# Side-chain changes in a nanobody against a MerR family regulator

The target is a MerR family transcriptional regulator from Myxococcia, possibly just one domain of the protein.

Target sequence: MTRRSVRTSEVLVFLGAREETAFFRRLREEGLFEGAELAPEEAEELRLAKLLMEELGVNAEGVDVALHLRRRLFALEQRARALADALERERKKR

Starting nanobody: QVQLQESGGGLVQAGGSLRLSCAASGSTSRIKAFGWYRQAPGKEREQVAGIDRFDYPDYADSVKGRFTISRDNDTVYLQMNSLKPEDTAVYYCAAGRSLLIGGISHYGYWGQGTQVTVSS

The predicted pose of the binder on its target:
């Protein structure tokens, strides 16, 4: 499935920020969000990064870890759901 | 600075296998993820697989079960099995300073590419 991308600058404007804003500059220094376009899920990650940095005092390195763990959690949840569906199918085959 | 060198590309019959390698050199201590991308003529560059420094991999749906990414320090591999003509592309190694393996925007270092051609 092709997902639509959005411009990073447009996401920043939606969040009330600019590329010069301190939180975003620090993210770029850590190698995050360097591209001109973001996938929809990356736009949400940028929103969360802003929240973590500006409201909770997390530095850019911590955001990198937090976003990594969040993606890992989603992947594990998907695998758990697939396993549960597979077990239900086995029970019905008896 | 980080330099990436791909190797292992070539011509192979459909159903065959190839193993790509990418060696990173230079200031590699800040690399946290590697990715393999590919680009066929007339198409956009797409991620095939990625792996972070904790060895968590991710794959494009089109290669799941056929391709395996792995890492040994600053060398990353892509084992490509059951190759199909539609896998024909230039394959690029990429490296980034973020743990996030999905999203081309997180990769700041790129190799020059290695051609993989799968004949029917």
């Amino acid at each position: 499935m092709t997902r639509r991308s959005v411009r990073t600058s447009e996401v920043l404007v939606f969040l009330g920020a600019r590329e010069e804003t301190a939180f975003f500059r620090r993210l770029r220094e850590e190698g995050l969000f360097e591209g001109a376009e973001l996938a929809p899920e990356e736009a949400e990650e940028l929103r969360l990064a802003k929240l973590l940095m500006e409201e909770l005092g997390v530095n850019a390195e911590g955001v990198d870890v937090a976003l990594h763990l969040r993606r890992r959690l989603f992947a594990l949840e998907q695998r758990a759901r697939a396993l549960a569906d597979a077990l239900e199918r086995e029970r019905k085959k008896r | 600075q980080v330099q990436l060198q791909e190797s292992g590309g070539g011509l192979v019959q459909a159903g065959g296998s190839l193993r790509l390698s990418c060696a990173a050199s230079g200031s590699t201590s800040r690399i946290k993820a590697f990715g393999w991308y590919r680009q066929a003529p007339g198409k956009e560059r797409e991620q095939v697989a990625g792996i972070d420094r904790f060895d968590y991999p991710d794959y494009a749906d089109s290669v799941k079960g056929r391709f395996t990414i792995s890492r040994d320090n600053d060398t990353v591999y892509l084992q490509m099995n059951s190759l199909k003509p539609e896998d024909t592309a230039v394959y690029y190694c990429a490296a980034g300073r973020s743990l996030l393996i999905g999203g081309i925007s997180h990769y700041g270092y790129w190799g020059q590419g290695t051609q993989v051609t799968v004949s029917s």

The site includes a helical stretch from target D64 to A75, the helical residues R28 to E30, E42 and E45, and a loop from G31 to E37. Numbering runs sequentially along each chain, without an antibody scheme, and residues belong to the nanobody unless marked as the target's.

All structures and binding outcomes here are computational estimates, and none has been measured. Each trial is compared with the baseline, the best design so far, which at first is the starting nanobody.

## Trial 1: K32R/S105Y

Q: What happens with arginine at 32 in CDR1 and tyrosine at 105 in CDR3?

A: Predicted binding is much weaker, and the baseline stays. K32 forms salt bridges with target E30 and D64, while S105 lies against target G35 and hydrogen-bonds to target E34, backbone to backbone. The variant cannot be placed reliably. Tyrosine may crowd the loop, but either change could be responsible.

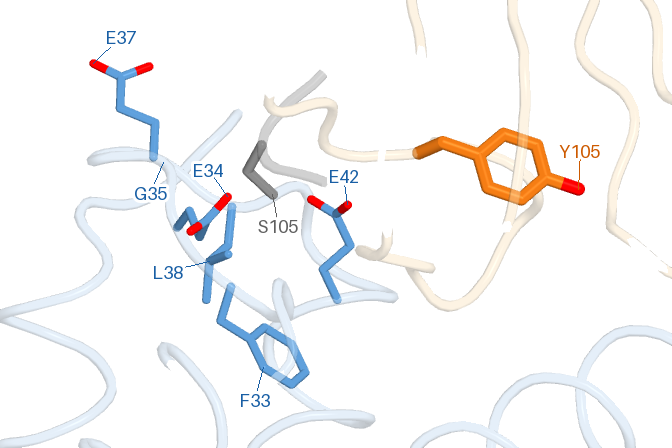
S105Y laid onto the earlier pose near target E34 and G35, with the old side chain gray, the new one orange and target residues blue. Dashes in these pictures mark polar contacts in a single prediction; some don't hold up in repeat predictions, and the text doesn't count them.

## Trial 2: D52V/L100I

Q: How do branched side chains fare at 52 in CDR2 and 100 in CDR3?

A: They are predicted to impair binding and are dropped. D52 only grazes target H68, whereas L100 nestles among target L32, L67, H68 and R71. The variant's pose is uncertain. Isoleucine branches closer to the backbone and may fit less well, though valine's share is unknown.

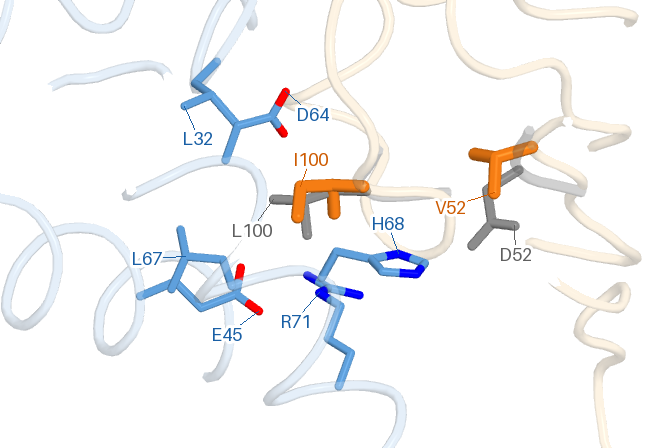
L100I and D52V with target L32, L67, H68 and R71.

## Trial 3: D52N

Q: What does replacing the acid at 52 with its amide do?

A: It is predicted to be helpful, and N52 joins the baseline. A glancing contact with target H68 becomes a hydrogen bond, although H106 loses its bond to target E42. Asparagine can both donate and accept hydrogen bonds, which probably suits the histidine.

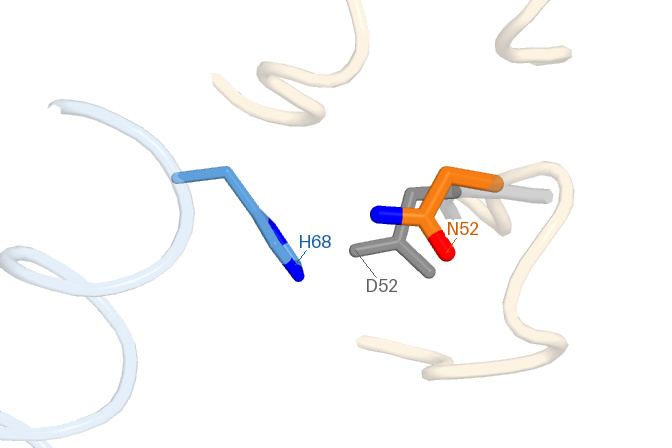
D52N beside target H68.

## Trial 4: L100F

Q: How does an aromatic ring fare at 100?

A: It comes out behind in the prediction, so leucine stays. L100 fits against target L32, L67, H68 and R71, while the phenylalanine variant has no dependable pose. Hydrophobicity alone seems insufficient, and this spot probably selects for shape too.

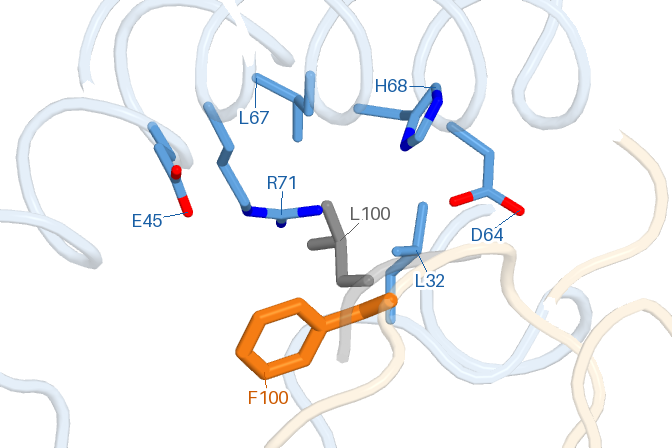
L100F among target L32, L67, H68 and R71.

## Trial 5: F54H/G102K

Q: What follows from histidine at 54 in CDR2 and lysine at 102 in CDR3?

A: The pair is predicted to be harmless but no better, and is not kept. F54 rests on target H68, whereas H54 finds no lasting contact, and H106 loses its bond to the backbone of target F33. K102 keeps glycine's hydrogen bond to target R71, plausibly because that bond uses the nanobody's backbone.

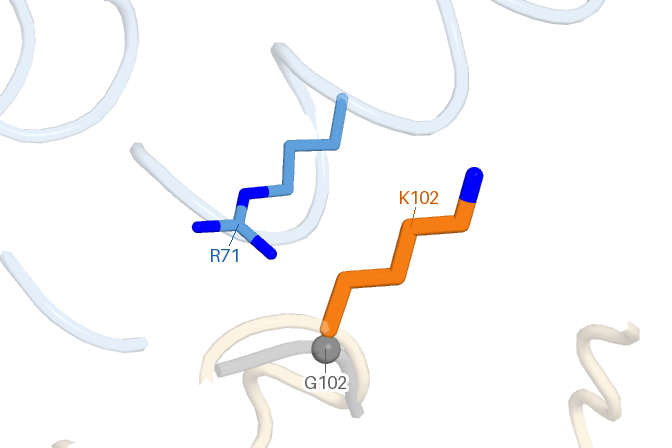
G102K next to target R71.

## Trial 6: S98E

Q: What is the effect of glutamate at 98 in CDR3?

A: It is predicted to be severely damaging, and serine remains. S98 touches target L32 and hydrogen-bonds to target D64, but the variant finds no convincing placement. Glutamate is longer, normally cannot donate that bond, and would bring negative charge toward an acid.

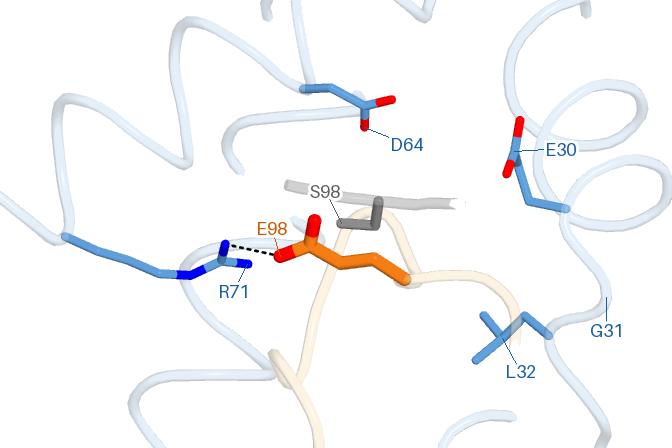
S98E with target E30, L32 and D64.

## Trial 7: L99W/G102N

Q: How does CDR3 respond to tryptophan at 99 and asparagine at 102?

A: Predicted binding is weaker, leaving the baseline in place. L99 lies across target D64, V65 and H68 and bonds to target D64 through its backbone, while G102 bonds to target R71. The new pose is unreliable. Since 102 accepted lysine, tryptophan's bulk is the likelier cause, though it is not isolated.

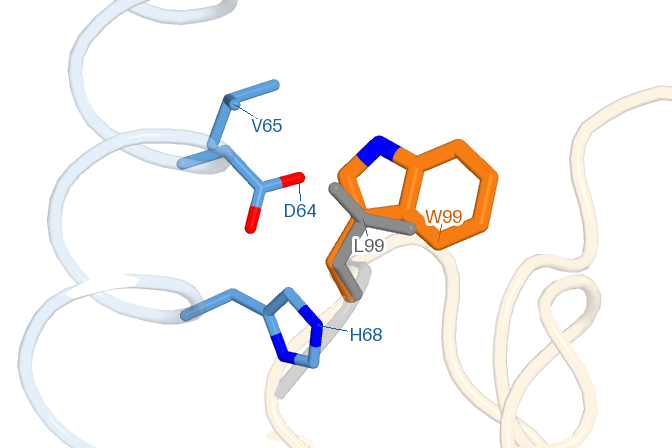
L99W against target D64, V65 and H68.

## Trial 8: I101D/S105L

Q: What happens in CDR3 with aspartate at 101 and leucine at 105?

A: The variant comes out far behind in the prediction and is discarded. In this baseline, I101 just brushes target R71, and S105 skims target G31, F33, E34 and G35. With no trustworthy new pose, these light contacts do not explain so large a loss.

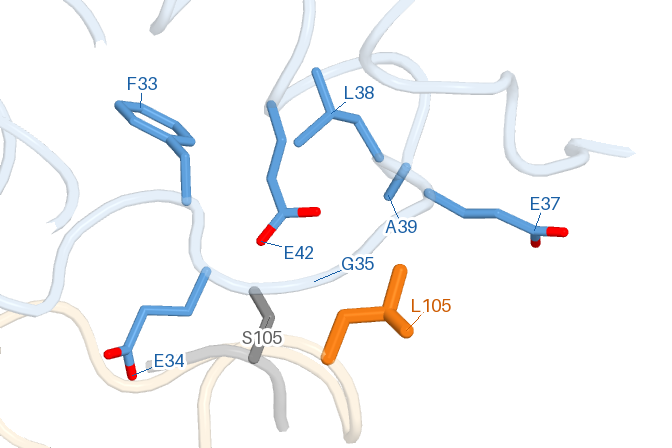
S105L near target F33, E34, G35 and E42.

## Trial 9: S105L

Q: What does leucine at 105 do by itself?

A: It is predicted to impair binding sharply, so serine stays. The light touch on the target loop again gives way to an uncertain pose. Leucine alone could account for the previous result, leaving I101D unresolved. A residue with little contact may still have little room to grow.

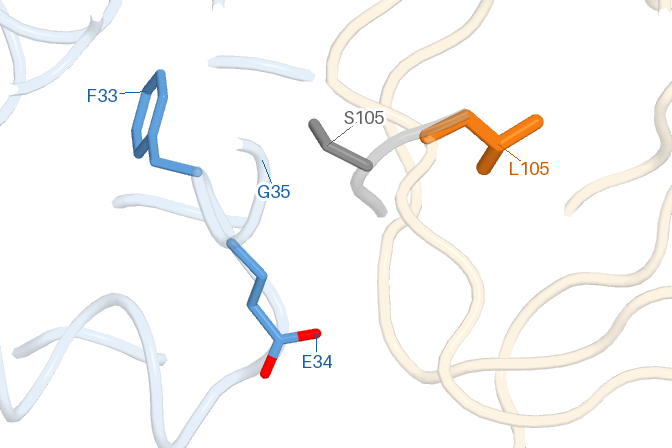
S105L laid onto the earlier pose beside target F33, E34 and G35.

## Trial 10: N52H

Q: How does histidine compare with asparagine at 52?

A: Predicted binding is far weaker, and N52 is retained. Asparagine hydrogen-bonds to target H68, whereas the variant cannot be positioned with confidence. Histidine also forms hydrogen bonds, but its ring may be too large or badly angled here.

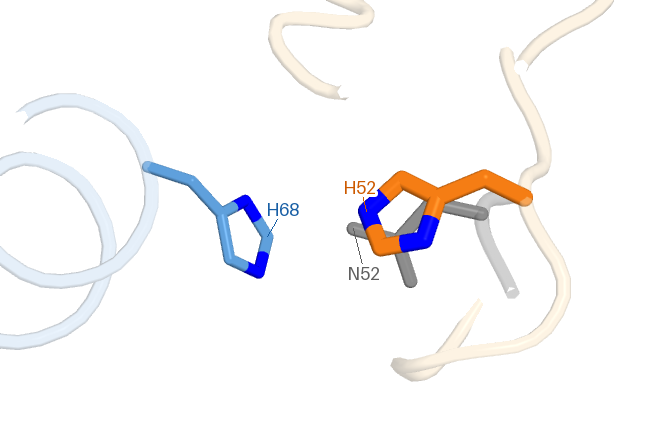
N52H beside target H68.

## Trial 11: N52A

Q: What comes of trimming 52 to alanine?

A: The change is predicted to be harmful and is rejected. A52 hardly reaches target H68, and F54 loses its contact there too. D55 now rests against and hydrogen-bonds to that histidine and forms a salt bridge with target R72. These gains apparently do not replace what asparagine provides.

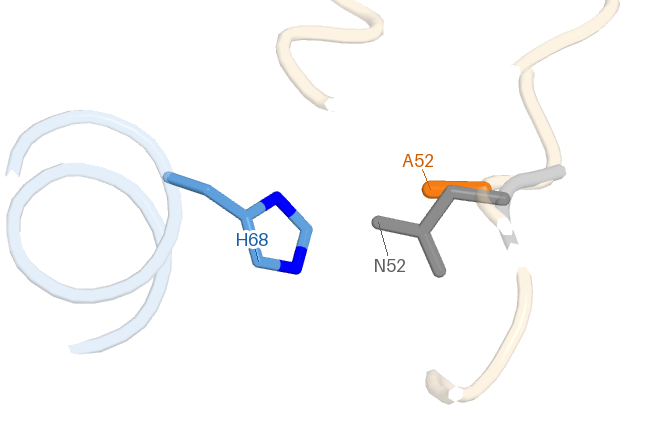
N52A beside target H68.

## Trial 12: S105G

Q: What if 105 has no side chain?

A: Glycine is predicted to be tolerated, with no clear gain, so the baseline stands. Where serine skimmed the loop, G105 bonds through its backbone to target E34, G35 and E42. The I104 backbone also bonds to target E42, and R30 to the backbone of target E29, but K32 loses its salt bridge with target E30. Smallness seems to matter more at 105 than the hydroxyl.

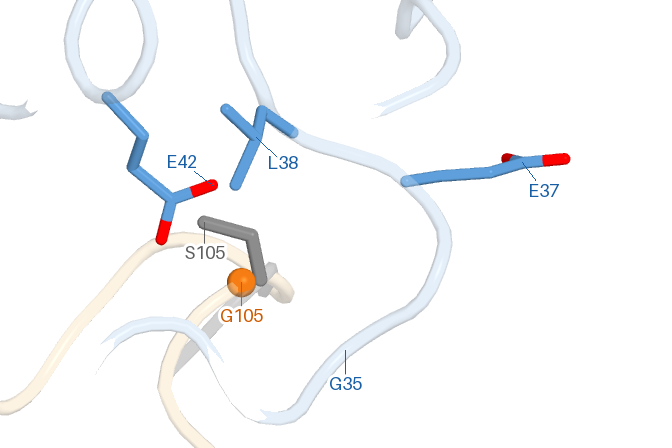
S105G near target G35, E37 and E42, with the old binder laid onto the new pose.

## Trial 13: P57K/H106F

Q: How do lysine at 57 in CDR2 and phenylalanine at 106 in CDR3 fare?

A: They are predicted to improve binding, and both enter the baseline. Position 57 has no stable target contact before or after. H106 lies against target L32 and F33 and bonds to the latter's backbone. F106 gives up that bond but keeps the packing and extends it to target E42. A nonpolar ring plausibly suits this patch, although K57 could contribute indirectly.

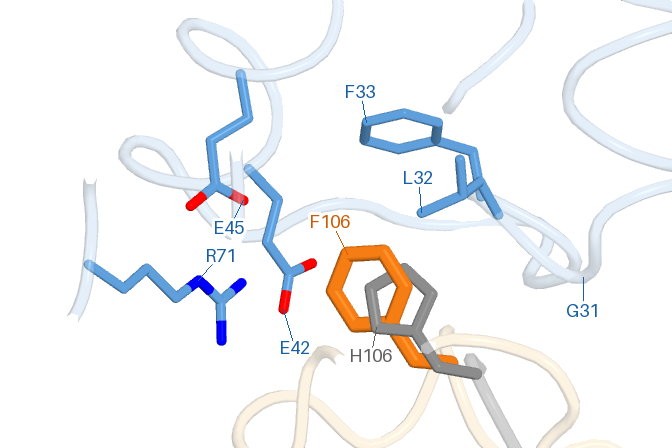
H106F with target L32, F33 and E42.

## Trial 14: S98R/G103P

Q: What do arginine at 98 and proline at 103 do in CDR3?

A: Together they are predicted to be very harmful, and neither is kept. S98 contacts target L32 and D64, G103 grazes target E42, and the variant has no settled pose. Poor results with both charges at 98 suggest limited space, but proline could also distort CDR3.

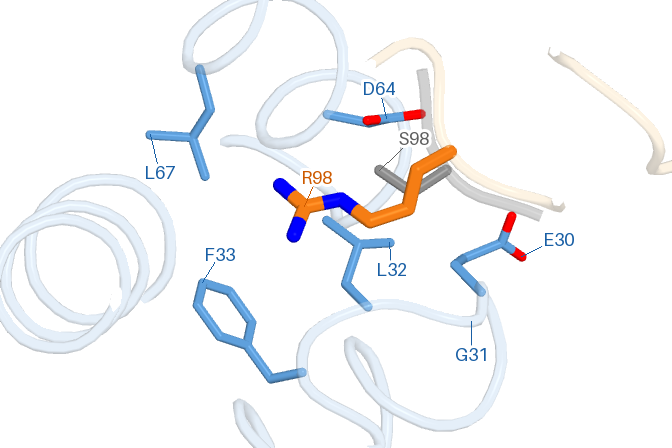
S98R with target E30, L32 and D64.

## Trial 15: N52T/L99N

Q: What is the result of threonine at 52 and asparagine at 99?

A: Predicted binding falls steeply, and the baseline holds. T52 makes only faint contact with target H68, losing the hydrogen bond. N99 keeps the backbone bond to target D64 and adds hydrogen bonds to target D64 and H68, but loses leucine's contact with target V65. The new polar contacts apparently cannot offset the losses, which may stem from either change.

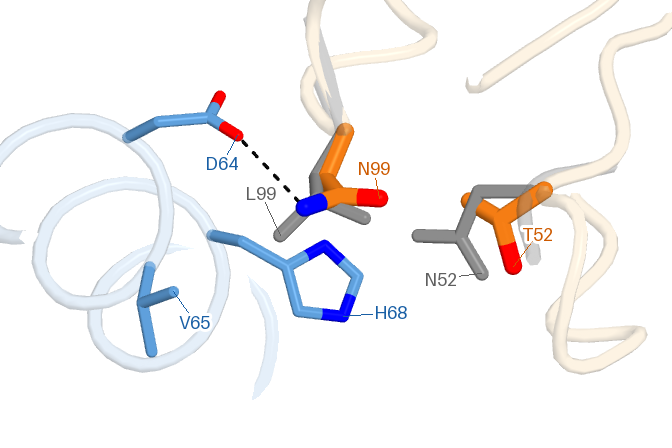
L99N and N52T with target D64, V65 and H68.

## Trial 16: K32Y/F106W

Q: How does the design respond to tyrosine at 32 and tryptophan at 106?

A: It comes out far behind in the prediction and is set aside, with no credible pose. Tyrosine cannot form K32's salt bridges with target E30 and D64. Tryptophan may overfill the space F106 occupies against target L32, F33 and E42. Either could explain the result.

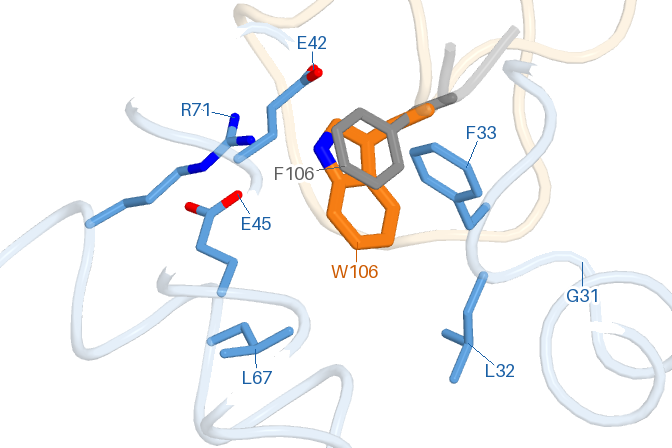
F106W with target L32, F33 and E42.

## Trial 17: G103S/G108R

Q: What follows when two CDR3 glycines become serine at 103 and arginine at 108?

A: Predicted binding is much stronger, and this becomes the baseline. The glycines only brushed target E42 and E34, respectively. S103 now hydrogen-bonds to target E42 and R71, and R108 forms a salt bridge with target E34. Meanwhile K32 loses its bridge to target D64, and G102 and S105 lose their backbone bonds to target R71 and E34. The new side-chain contacts probably outweigh these losses, but the credit cannot be divided.

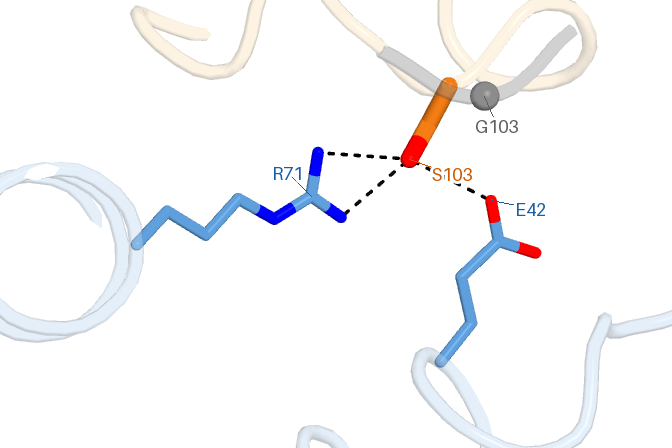
G103S with target E42 and R71.

## The resulting design

The best design overall carries D52N/P57K/H106F/G103S/G108R. It comes out far ahead of the start in the prediction, and its interface is modelled with confidence.

Final sequence: QVQLQESGGGLVQAGGSLRLSCAASGSTSRIKAFGWYRQAPGKEREQVAGINRFDYKDYADSVKGRFTISRDNDTVYLQMNSLKPEDTAVYYCAAGRSLLIGSISFYRYWGQGTQVTVSS

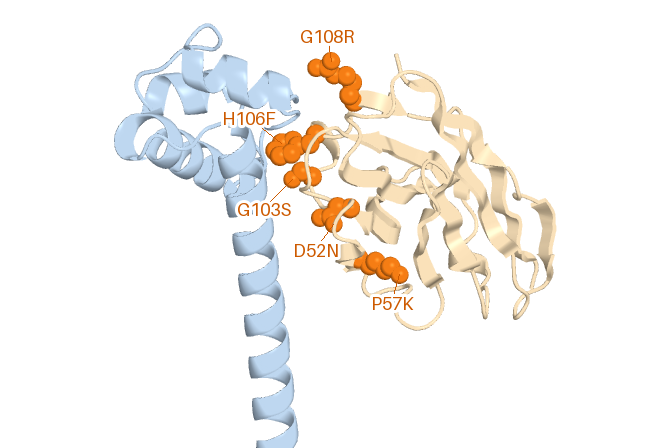
The final complex, with the target pale blue, the binder pale orange and side chains that differ from the start as orange spheres.

## What this target wants

The predictions favor a closely fitted CDR3 core: a small hydrogen-bond donor at 98 for target D64, leucines at 99 and 100 against the helix around target H68, and phenylalanine at 106 against target L32 and F33.

In CDR2, they favor asparagine at 52, although its bond to target H68 is not evident in the final model. F54 and Y56 cover that histidine, with Y56 also reaching target R72. Around the core, positive side chains meet target acids: K32 pairs with target E30, and R97 and R108 with target E34. S103, favored together with R108, links target E42 and R71.

The predictions argue against glutamate at 98, phenylalanine at 100, histidine or alanine at 52, and bulk at 105, where serine or glycine fits. Arginine at 98, replacements at 32 or 99, proline at 103 and tryptophan at 106 are also suspect, though each was tried only alongside another change.